# Side-chain swaps in a minibinder against a TusE/DsrC/DsvC family sulfur relay protein

The surface this binder covers is a largely nonpolar loop and the helices on either side of it, with positively charged side chains along the edge. It belongs to a bacterial sulfur relay protein of the TusE/DsrC/DsvC family, and the 90-residue minibinder meets it with four strands and their adjoining loops.

Target sequence: MPTVEFEGNTYNVDEDGFIDDYSNWNEDWMRHVKTTEGIEELTDEHFKVVTVLQEYYKKNGIAPMVRILSKVTGYKLKYIYELFPSGPGKGACKMAGLPKPTGCV

Starting binder: DHHSPYAQPLNAQLKRGGRLVIQFDAEVLTRRDVRRLDRFIRSRHSDVELVRTPYYVVFTLNGVDRMSRAEIERIKRDTRRLFDRLLAAQ

A model of the two together, with the target as the first chain:
């Protein structure tokens, strides 16, 4: 199983860099993904998107569709792509520690 | 990437623990539409939870690990077909 070491943390990841076990997620994981995604700064807007993803996942057991993410955050899809250049799936869901999305973005 | 998630306003996933989760964009559904979806889904499975917010509707079918894959896929397809008919009737 591939691993990532960052700021004293060790994370098991899949072949696409998604965290294997959400129970190991912490804010250092966000900073790791920030670096690999080339995001200059994590802003309140980034944290809001990540929080909405995590809370939806905790409640419903799946990642929200992009339409739902956009409505709940209040951010248009274009703006979510500005925040996360790899998009809501490969970018935002990865940063949030959610599984690799299927059947949506 | 060419298949916009906005073109498919529902998504269904089978999760660990024997749960089938079906999510809908609530903007395009009337209360009557949600009741029709609820009746259909409960006609196929008894242990169903419904969450409704202004933004989304989610059905969780618990205990589906006793169902065949084919039956799960049929529920997904038939739910999609009902949803499409409800939208067309608006």
């Amino acid at each position: 199983m591939p691993t990532v070491e960052f700021e004293g943390n060790t994370y098991n990841v899949d072949e696409d860099g998604f965290i294997d076990d959400y129970s190991n997620w912490n804010e250092d994981w966000m900073r790791h993904v920030k670096t690999t995604e080339g995001i200059e700064e994590l802003t309140d807007e980034h944290f809001k998107v990540v929080t909405v993803l995590q809370e939806y996942y905790k409640k419903n057991g799946i990642a929200p569709m992009v339409r739902i993410l956009s409505k709940v955050t209040g951010y248009k899809l274009k703006y979510i792509y500005e925040l996360f250049p790899s998009g809501p799936g490969k970018g935002a869901c990865k940063m949030a520690g959610l599984p690799k999305p299927t059947g949506c973005v | 990437d060419h298949h916009s998630p906005y073109a498919q306003p529902l998504n269904a996933q089978l999760k660990r623990g024997g749960r089938l989760v079906i999510q809908f964009d609530a903007e395009v559904l009337t209360r009557r539409d949600v009741r029709r979806l609820d009746r259909f889904i409960r006609s196929r499975h008894s242990d169903v939870e419904l969450v409704r917010t202004p933004y989304y509707v989610v059905f969780t079918l618990n205990g589906v690990d006793r169902m065949s894959r084919a039956e799960i896929e049929r529920i997904k397809r038939d739910t999609r077909r009902l949803f499409d008919r409800l939208l067309a009737a608006q």

Target Gly61 to Met65 form the loop, with target Tyr56 and Asn60 on one side and target Arg67, Ile68, Lys71 and Val72 on the other. Below, residues belong to the binder unless marked as the target's. Each trial modifies the running best, initially the starting binder, and is compared with it. All structures and outcomes are computed, and none has been checked by experiment.

## 1. Tyr56 to His

The computed result for binder Tyr56 to His is weaker binding. This strand 4 tyrosine rests against target Tyr56, Ile68 and Val72, whereas the variant cannot be placed reliably. A smaller, more polar ring probably covers that hydrophobic patch less well.

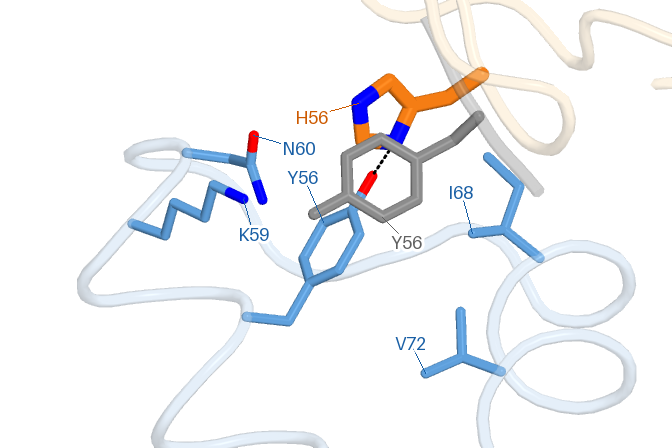
Binder Tyr56 to His, with the old side chain gray, the new one orange, and target residues including Tyr56, Ile68 and Val72 blue. In every panel, a dashed line is a polar contact in that particular model; some don't hold up in repeat predictions, and the text doesn't count them.

## 2. Val21 to Ser and Gln23 to Leu

Modelling Val21 to Ser with Gln23 to Leu suggests far poorer binding. On strand 2, Val21 touches target Ile62, while Gln23 hydrogen-bonds to target Tyr56 and the backbone of target Ala63 and Met65. No dependable pose emerges for the variant. Leucine cannot make those bonds and serine offers less nonpolar surface, so either swap could be responsible.

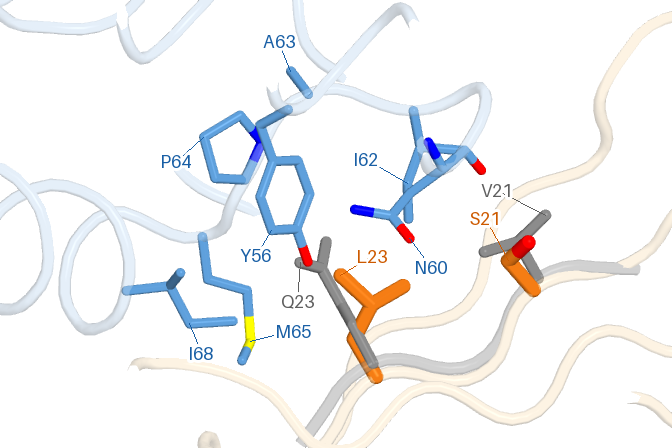
Val21 to Ser and Gln23 to Leu, overlaid on the earlier pose, near target Tyr56, Ile62, Ala63 and Met65.

## 3. Leu10 to Gln and Glu27 to Leu

The variant with Leu10 to Gln and Glu27 to Leu is predicted to be a weaker binder than the running best. Leu10 only grazes target Met65, but loop residue Glu27 forms a salt bridge with target Lys71. Losing that charge is a plausible cost, though the swaps are not separated and the new pose is uncertain.

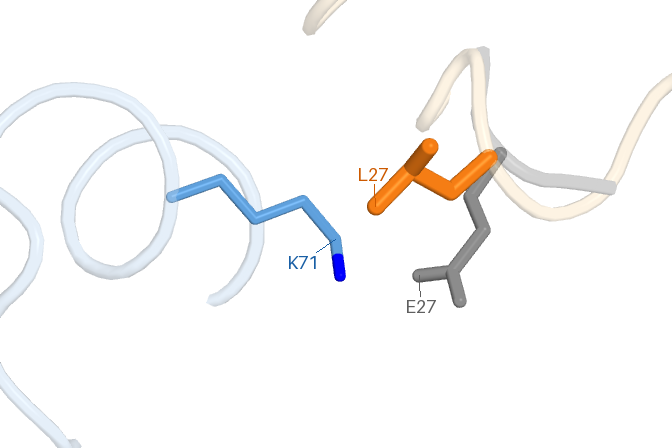
Glu27 to Leu beside target Lys71.

## 4. Leu10 to Met

With Leu10 changed to Met, the binder is expected to hold the target more tightly. Both side chains only brush target Met65 from strand 1, so direct contact does not explain the gain. Elsewhere, Lys15 gains a hydrogen bond to target Tyr57 and Asp25 settles against target Arg67, perhaps through a small adjustment in fit. Met10 is carried forward.

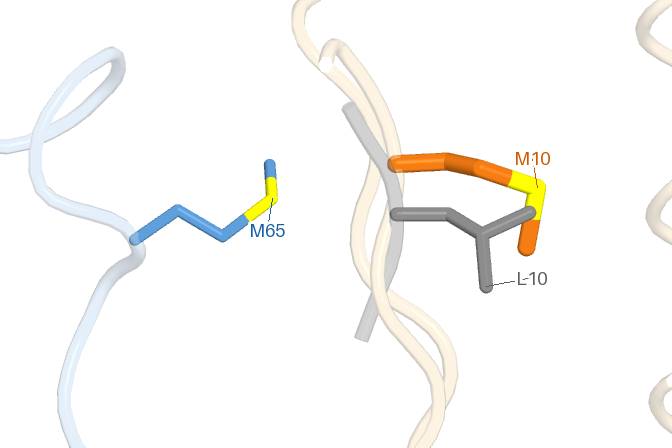
Leu10 to Met beside target Met65.

## 5. Asn11 to Phe and Asp25 to Glu

The model reports impaired binding for Asn11 to Phe with Asp25 to Glu. Asn11 lies against target Met65, whereas phenylalanine finds no lasting partner. Asp25 pairs with both target Arg67 and Lys71, but the longer glutamate keeps only the arginine. The binder also shifts, gaining some strand 1 packing while losing hydrogen bonds from Gln13 and Lys15, apparently a poor exchange.

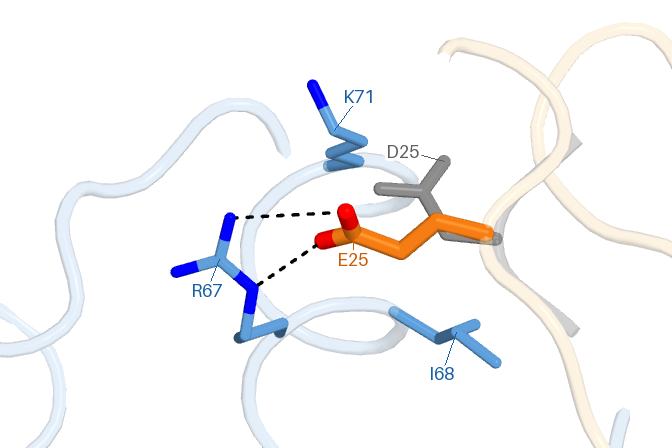
Asp25 to Glu near target Arg67, Ile68 and Lys71.

## 6. Tyr6 to Phe and Val21 to Tyr

For Tyr6 to Phe with Val21 to Tyr, predicted binding moves downward. Loop position 6 trades target Leu77 for target Val66 and a backbone hydrogen bond with target Arg67. Tyr21 keeps target Ile62 and reaches target Gly61, while Lys15 stops packing there and Gln13 loses its bond to target Thr102. The large ring may crowd its neighbours.

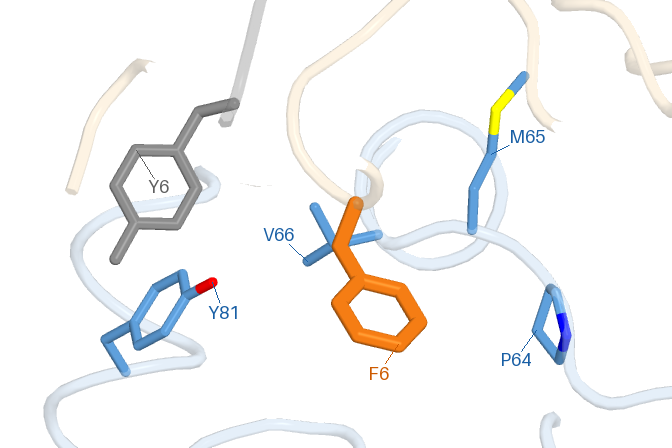
Tyr6 to Phe, with the old binder overlaid on the new pose, near target Pro64, Met65, Val66 and Tyr81.

## 7. Asn11 to Val and Gln13 to Asn

Computed binding is much weaker for Asn11 to Val with Gln13 to Asn. On strand 1, position 11 still meets target Met65, and position 13 still touches target Ile62 and hydrogen-bonds to target Thr102. Only the contact between Gln23 and target Ile62 disappears, which hardly explains so large a drop.

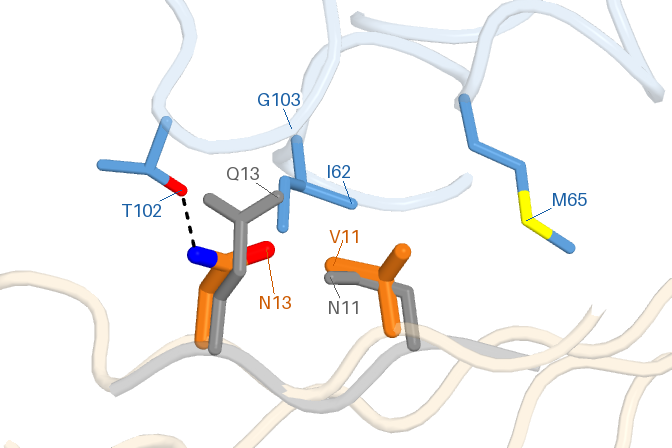
Asn11 to Val and Gln13 to Asn near target Ile62, Met65, Thr102 and Gly103.

## 8. Gln13 to Leu and Val58 to Gln

Modelling Gln13 to Leu with Val58 to Gln points to far poorer binding. Leucine cannot reproduce the Gln13 hydrogen bond to target Thr102, and glutamine puts a longer, polar chain where Val58 of strand 4 fits against target Asn60. Either could hurt, and the variant has no trustworthy pose to settle the matter.

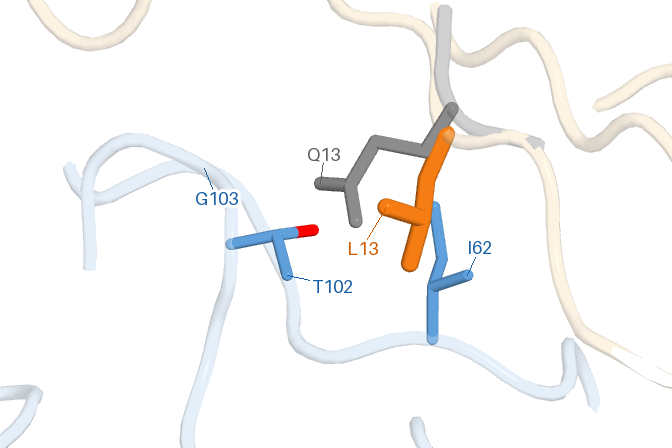
Gln13 to Leu, overlaid on the earlier pose, near target Ile62, Thr102 and Gly103.

## 9. Asn11 to Ser and Val51 to Ile

The variant with Asn11 to Ser and Val51 to Ile is predicted to bind about as well as the running best. Serine preserves the contact with target Met65, and isoleucine on strand 3 preserves that with target Lys59. Both seem tolerated as conservative replacements, although Asp25 no longer packs against target Arg67. Neither is kept.

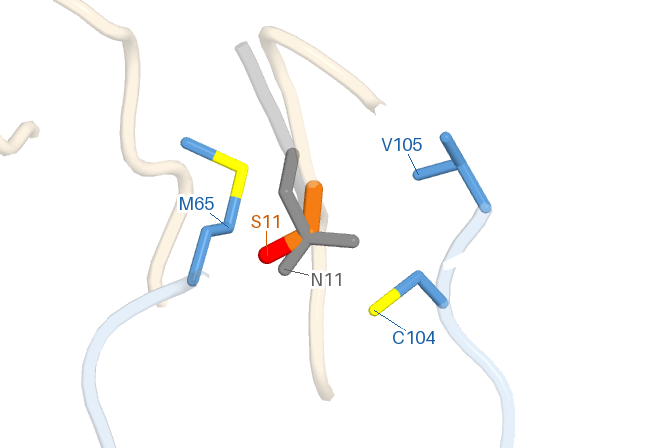
Asn11 to Ser near target Met65, Cys104 and Val105.

## 10. Gln13 to Tyr and Lys15 to Arg

With Gln13 changed to Tyr and Lys15 to Arg, the binder is expected to hold the target more loosely. Tyrosine still touches target Ile62 but drops the bond to target Thr102. Arginine stays against target Gly61, without lysine's contact with target Ile62 or its hydrogen bonds to target Tyr57 and Gly61. The bulkier pair may fit this loop less closely.

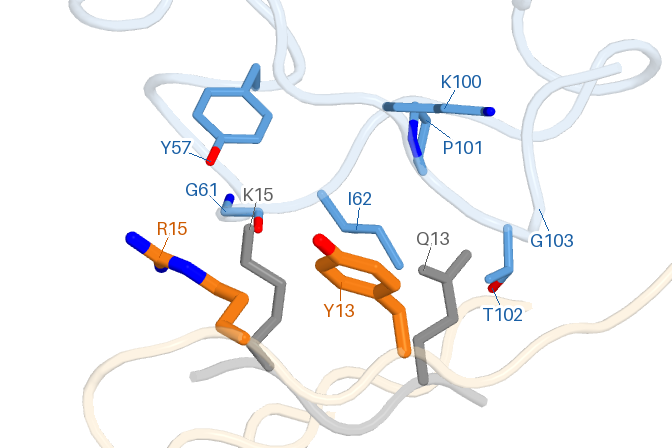
Gln13 to Tyr and Lys15 to Arg near target Tyr57, Gly61, Ile62 and Thr102.

## 11. Val51 to Asn and Val58 to Leu

The model indicates impaired binding for Val51 to Asn with Val58 to Leu. Asparagine only skims target Lys59, where valine was packed, while leucine remains against target Asn60. Gln23 loses its contact with target Pro64 and its bond to the target Met65 backbone, and Lys15 its bond to target Tyr57. The cost may come from unsettling Gln23.

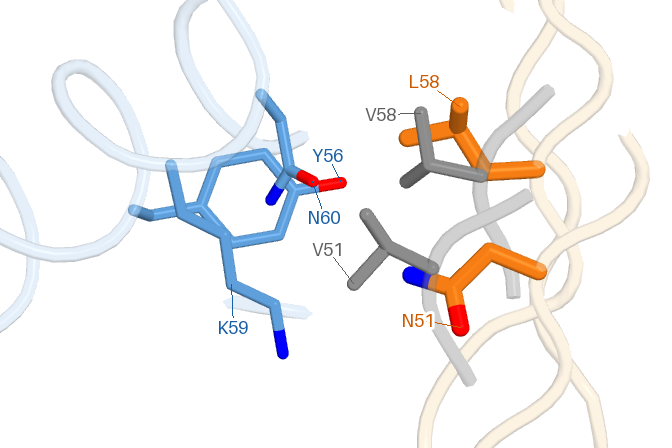
Val51 to Asn and Val58 to Leu near target Tyr56, Lys59 and Asn60.

## 12. Ala7 to Leu and Phe24 to Ile

For Ala7 to Leu with Phe24 to Ile, predicted binding stays roughly level. Loop position 7 goes from grazing target Arg67 to bonding with it through the binder's backbone, and position 24 remains at the fringe of target Met65 and Ile68. Hydrogen bonds from Gln13 to target Thr102 and Lys15 to target Tyr57 are lost, possibly offsetting the new one. Neither swap is retained.

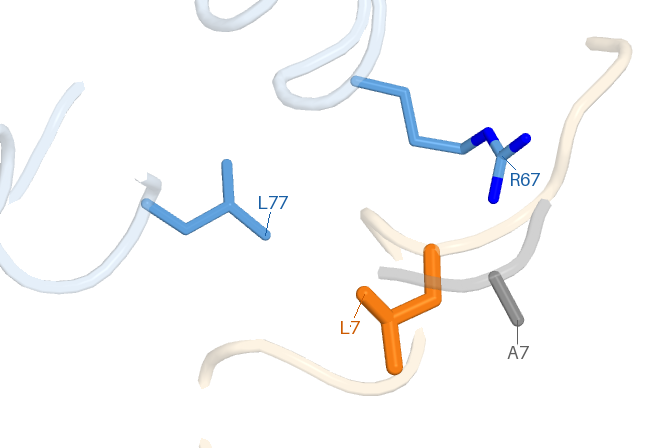
Ala7 to Leu near target Arg67 and Leu77.

## 13. Lys15 to Arg and Gln23 to Phe

The computed result for Lys15 to Arg with Gln23 to Phe is far weaker binding. Both original residues hydrogen-bond to the target loop's backbone, and the variant cannot be positioned with confidence. As in trial 2, a nonpolar group replaces the Gln23 amide, suggesting that this site needs a polar partner, though Arg15 may contribute.

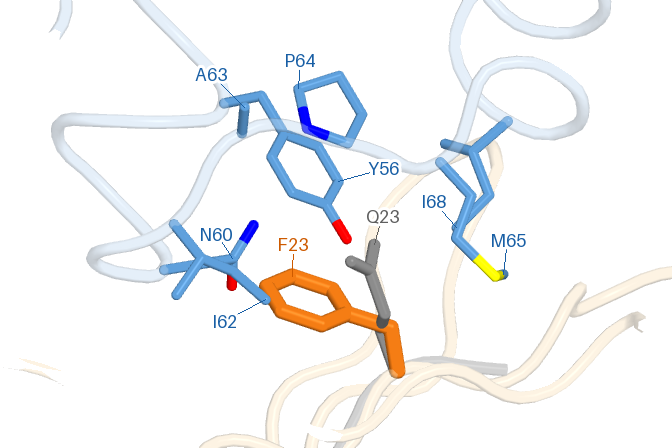
Gln23 to Phe, overlaid on the earlier pose, near target Tyr56, Ala63, Pro64 and Met65.

## 14. Tyr6 to Phe and Phe24 to Ile

Modelling Tyr6 to Phe with Phe24 to Ile suggests essentially unchanged binding. Position 6 again moves from target Leu77 to target Val66, position 24 stays peripheral, and Lys15 loses its bond to target Tyr57. The running best stands. Since Phe6 is tolerated here, Tyr21 is the likelier liability in trial 6.

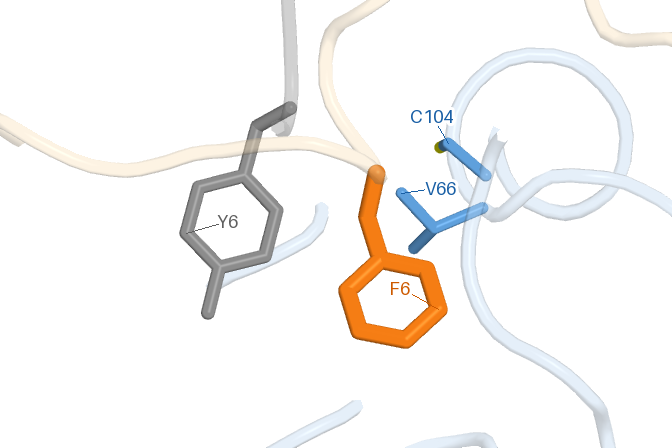
Tyr6 to Phe, with the old binder overlaid on the new pose, near target Val66 and Cys104.

## 15. Pro9 to Tyr and Val58 to Trp

The variant with Pro9 to Tyr and Val58 to Trp is predicted to be a much weaker binder than the running best. Loop residue Pro9 lies against target Arg67 and Val58 against target Asn60, but the variant's placement is unresolved. Tryptophan may be too large, consistent with the losses accompanying glutamine and leucine at position 58.

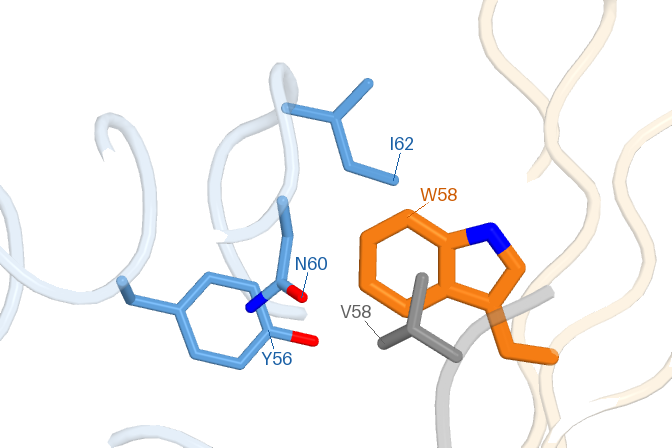
Val58 to Trp near target Tyr56, Asn60 and Ile62.

## 16. Tyr6 to Arg

With Tyr6 changed to Arg, the binder is expected to bind much as before. Arginine gives up target Leu77 without finding a stable alternative, Ala7 moves against target Arg67, and Lys15 loses its bond to target Tyr57. The side chain at position 6 seems to matter little, and the swap is not kept.

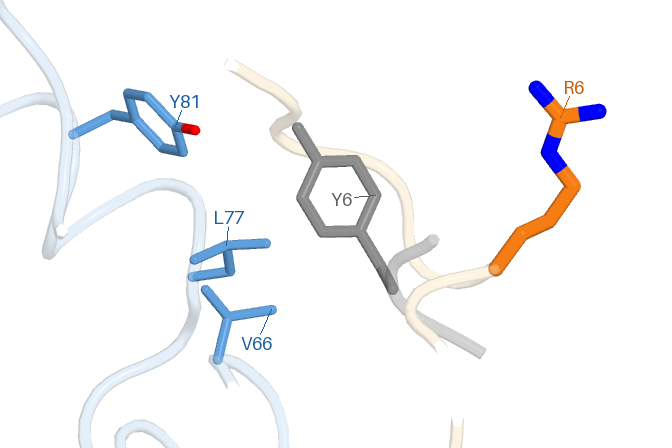
Tyr6 to Arg near target Val66, Leu77 and Tyr81.

## 17. Pro9 to Tyr and Lys15 to His

The model reports improved binding for Pro9 to Tyr with Lys15 to His. Tyr9 keeps proline's contact with target Arg67, and Gln8 joins it. Histidine still touches and hydrogen-bonds to target Gly61 but releases target Tyr57 and Ile62. Packing also lapses between Asp25 and target Arg67, and between Val51 and target Lys59.

An aromatic ring can interact favorably with arginine's flat, charged group, although neither swap is isolated. The result also points to Trp58 as the problem in trial 15. Tyr9 and His15 enter the running best.

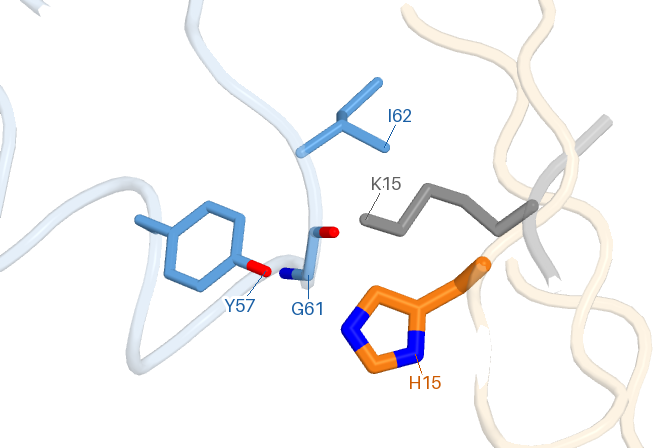
Lys15 to His near target Tyr57, Gly61 and Ile62.

## 18. His15 to Ala and Glu27 to Asp

For His15 to Ala with Glu27 to Asp, predicted binding moves upward. Alanine touches target Gly61 without histidine's hydrogen bond. Glu27 pairs with both target Arg67 and Lys71 at this stage, and aspartate keeps only the lysine. Shorter side chains may be easier to hold in place, but the contacts do not explain the gain. Both swaps are kept.

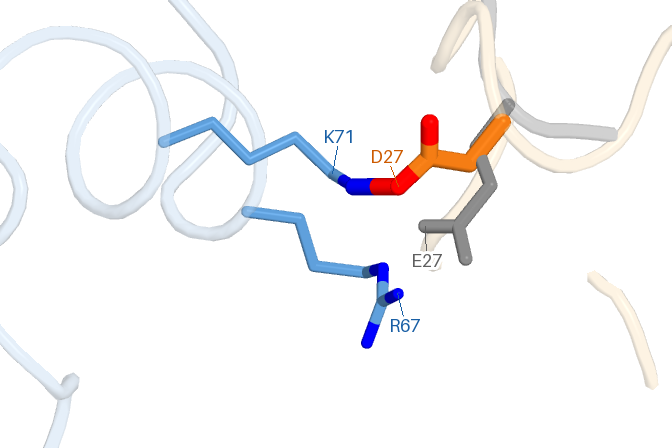
Glu27 to Asp near target Arg67 and Lys71.

## What this target wants from a binder

The overall best is the trial 18 design, which differs from the start by Tyr9, Met10, Ala15 and Asp27. It is predicted to bind far better than the start, and its interface is modelled with confidence.

Final binder: DHHSPYAQYMNAQLARGGRLVIQFDADVLTRRDVRRLDRFIRSRHSDVELVRTPYYVVFTLNGVDRMSRAEIERIKRDTRRLFDRLLAAQ

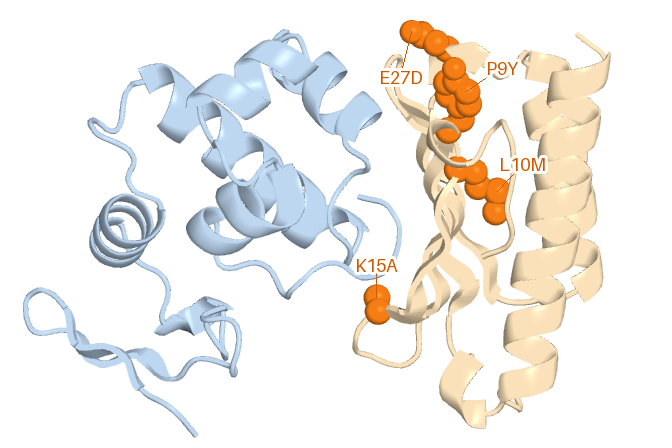
The whole final complex, with the target pale blue, the binder pale orange and side chains that differ from the start as orange spheres.

At the centre, the predictions favor Gln23, whose amide bonds to the target loop's backbone, and binder Tyr56, whose ring covers target Tyr56, Ile68 and Val72 with Tyr55 alongside. Compact valines suit positions 21 and 58. Around target Arg67 and Lys71, the favored arrangement is aspartate at 25 and 27 with tyrosine at 9.

On strand 1, the predictions favor methionine at 10, a small polar residue at 11 and glutamine at 13, although Gln13 has no steady contact in the final model. Position 15 can do without hydrogen bonds, and positions 6, 7 and 24 appear tolerant.

The predictions argue against nonpolar residues at 11, 23 or 27, histidine at 56, arginine at 15, and extra bulk at 21 or 58. Most of these preferences come from paired swaps, so assigning them to individual positions remains an inference.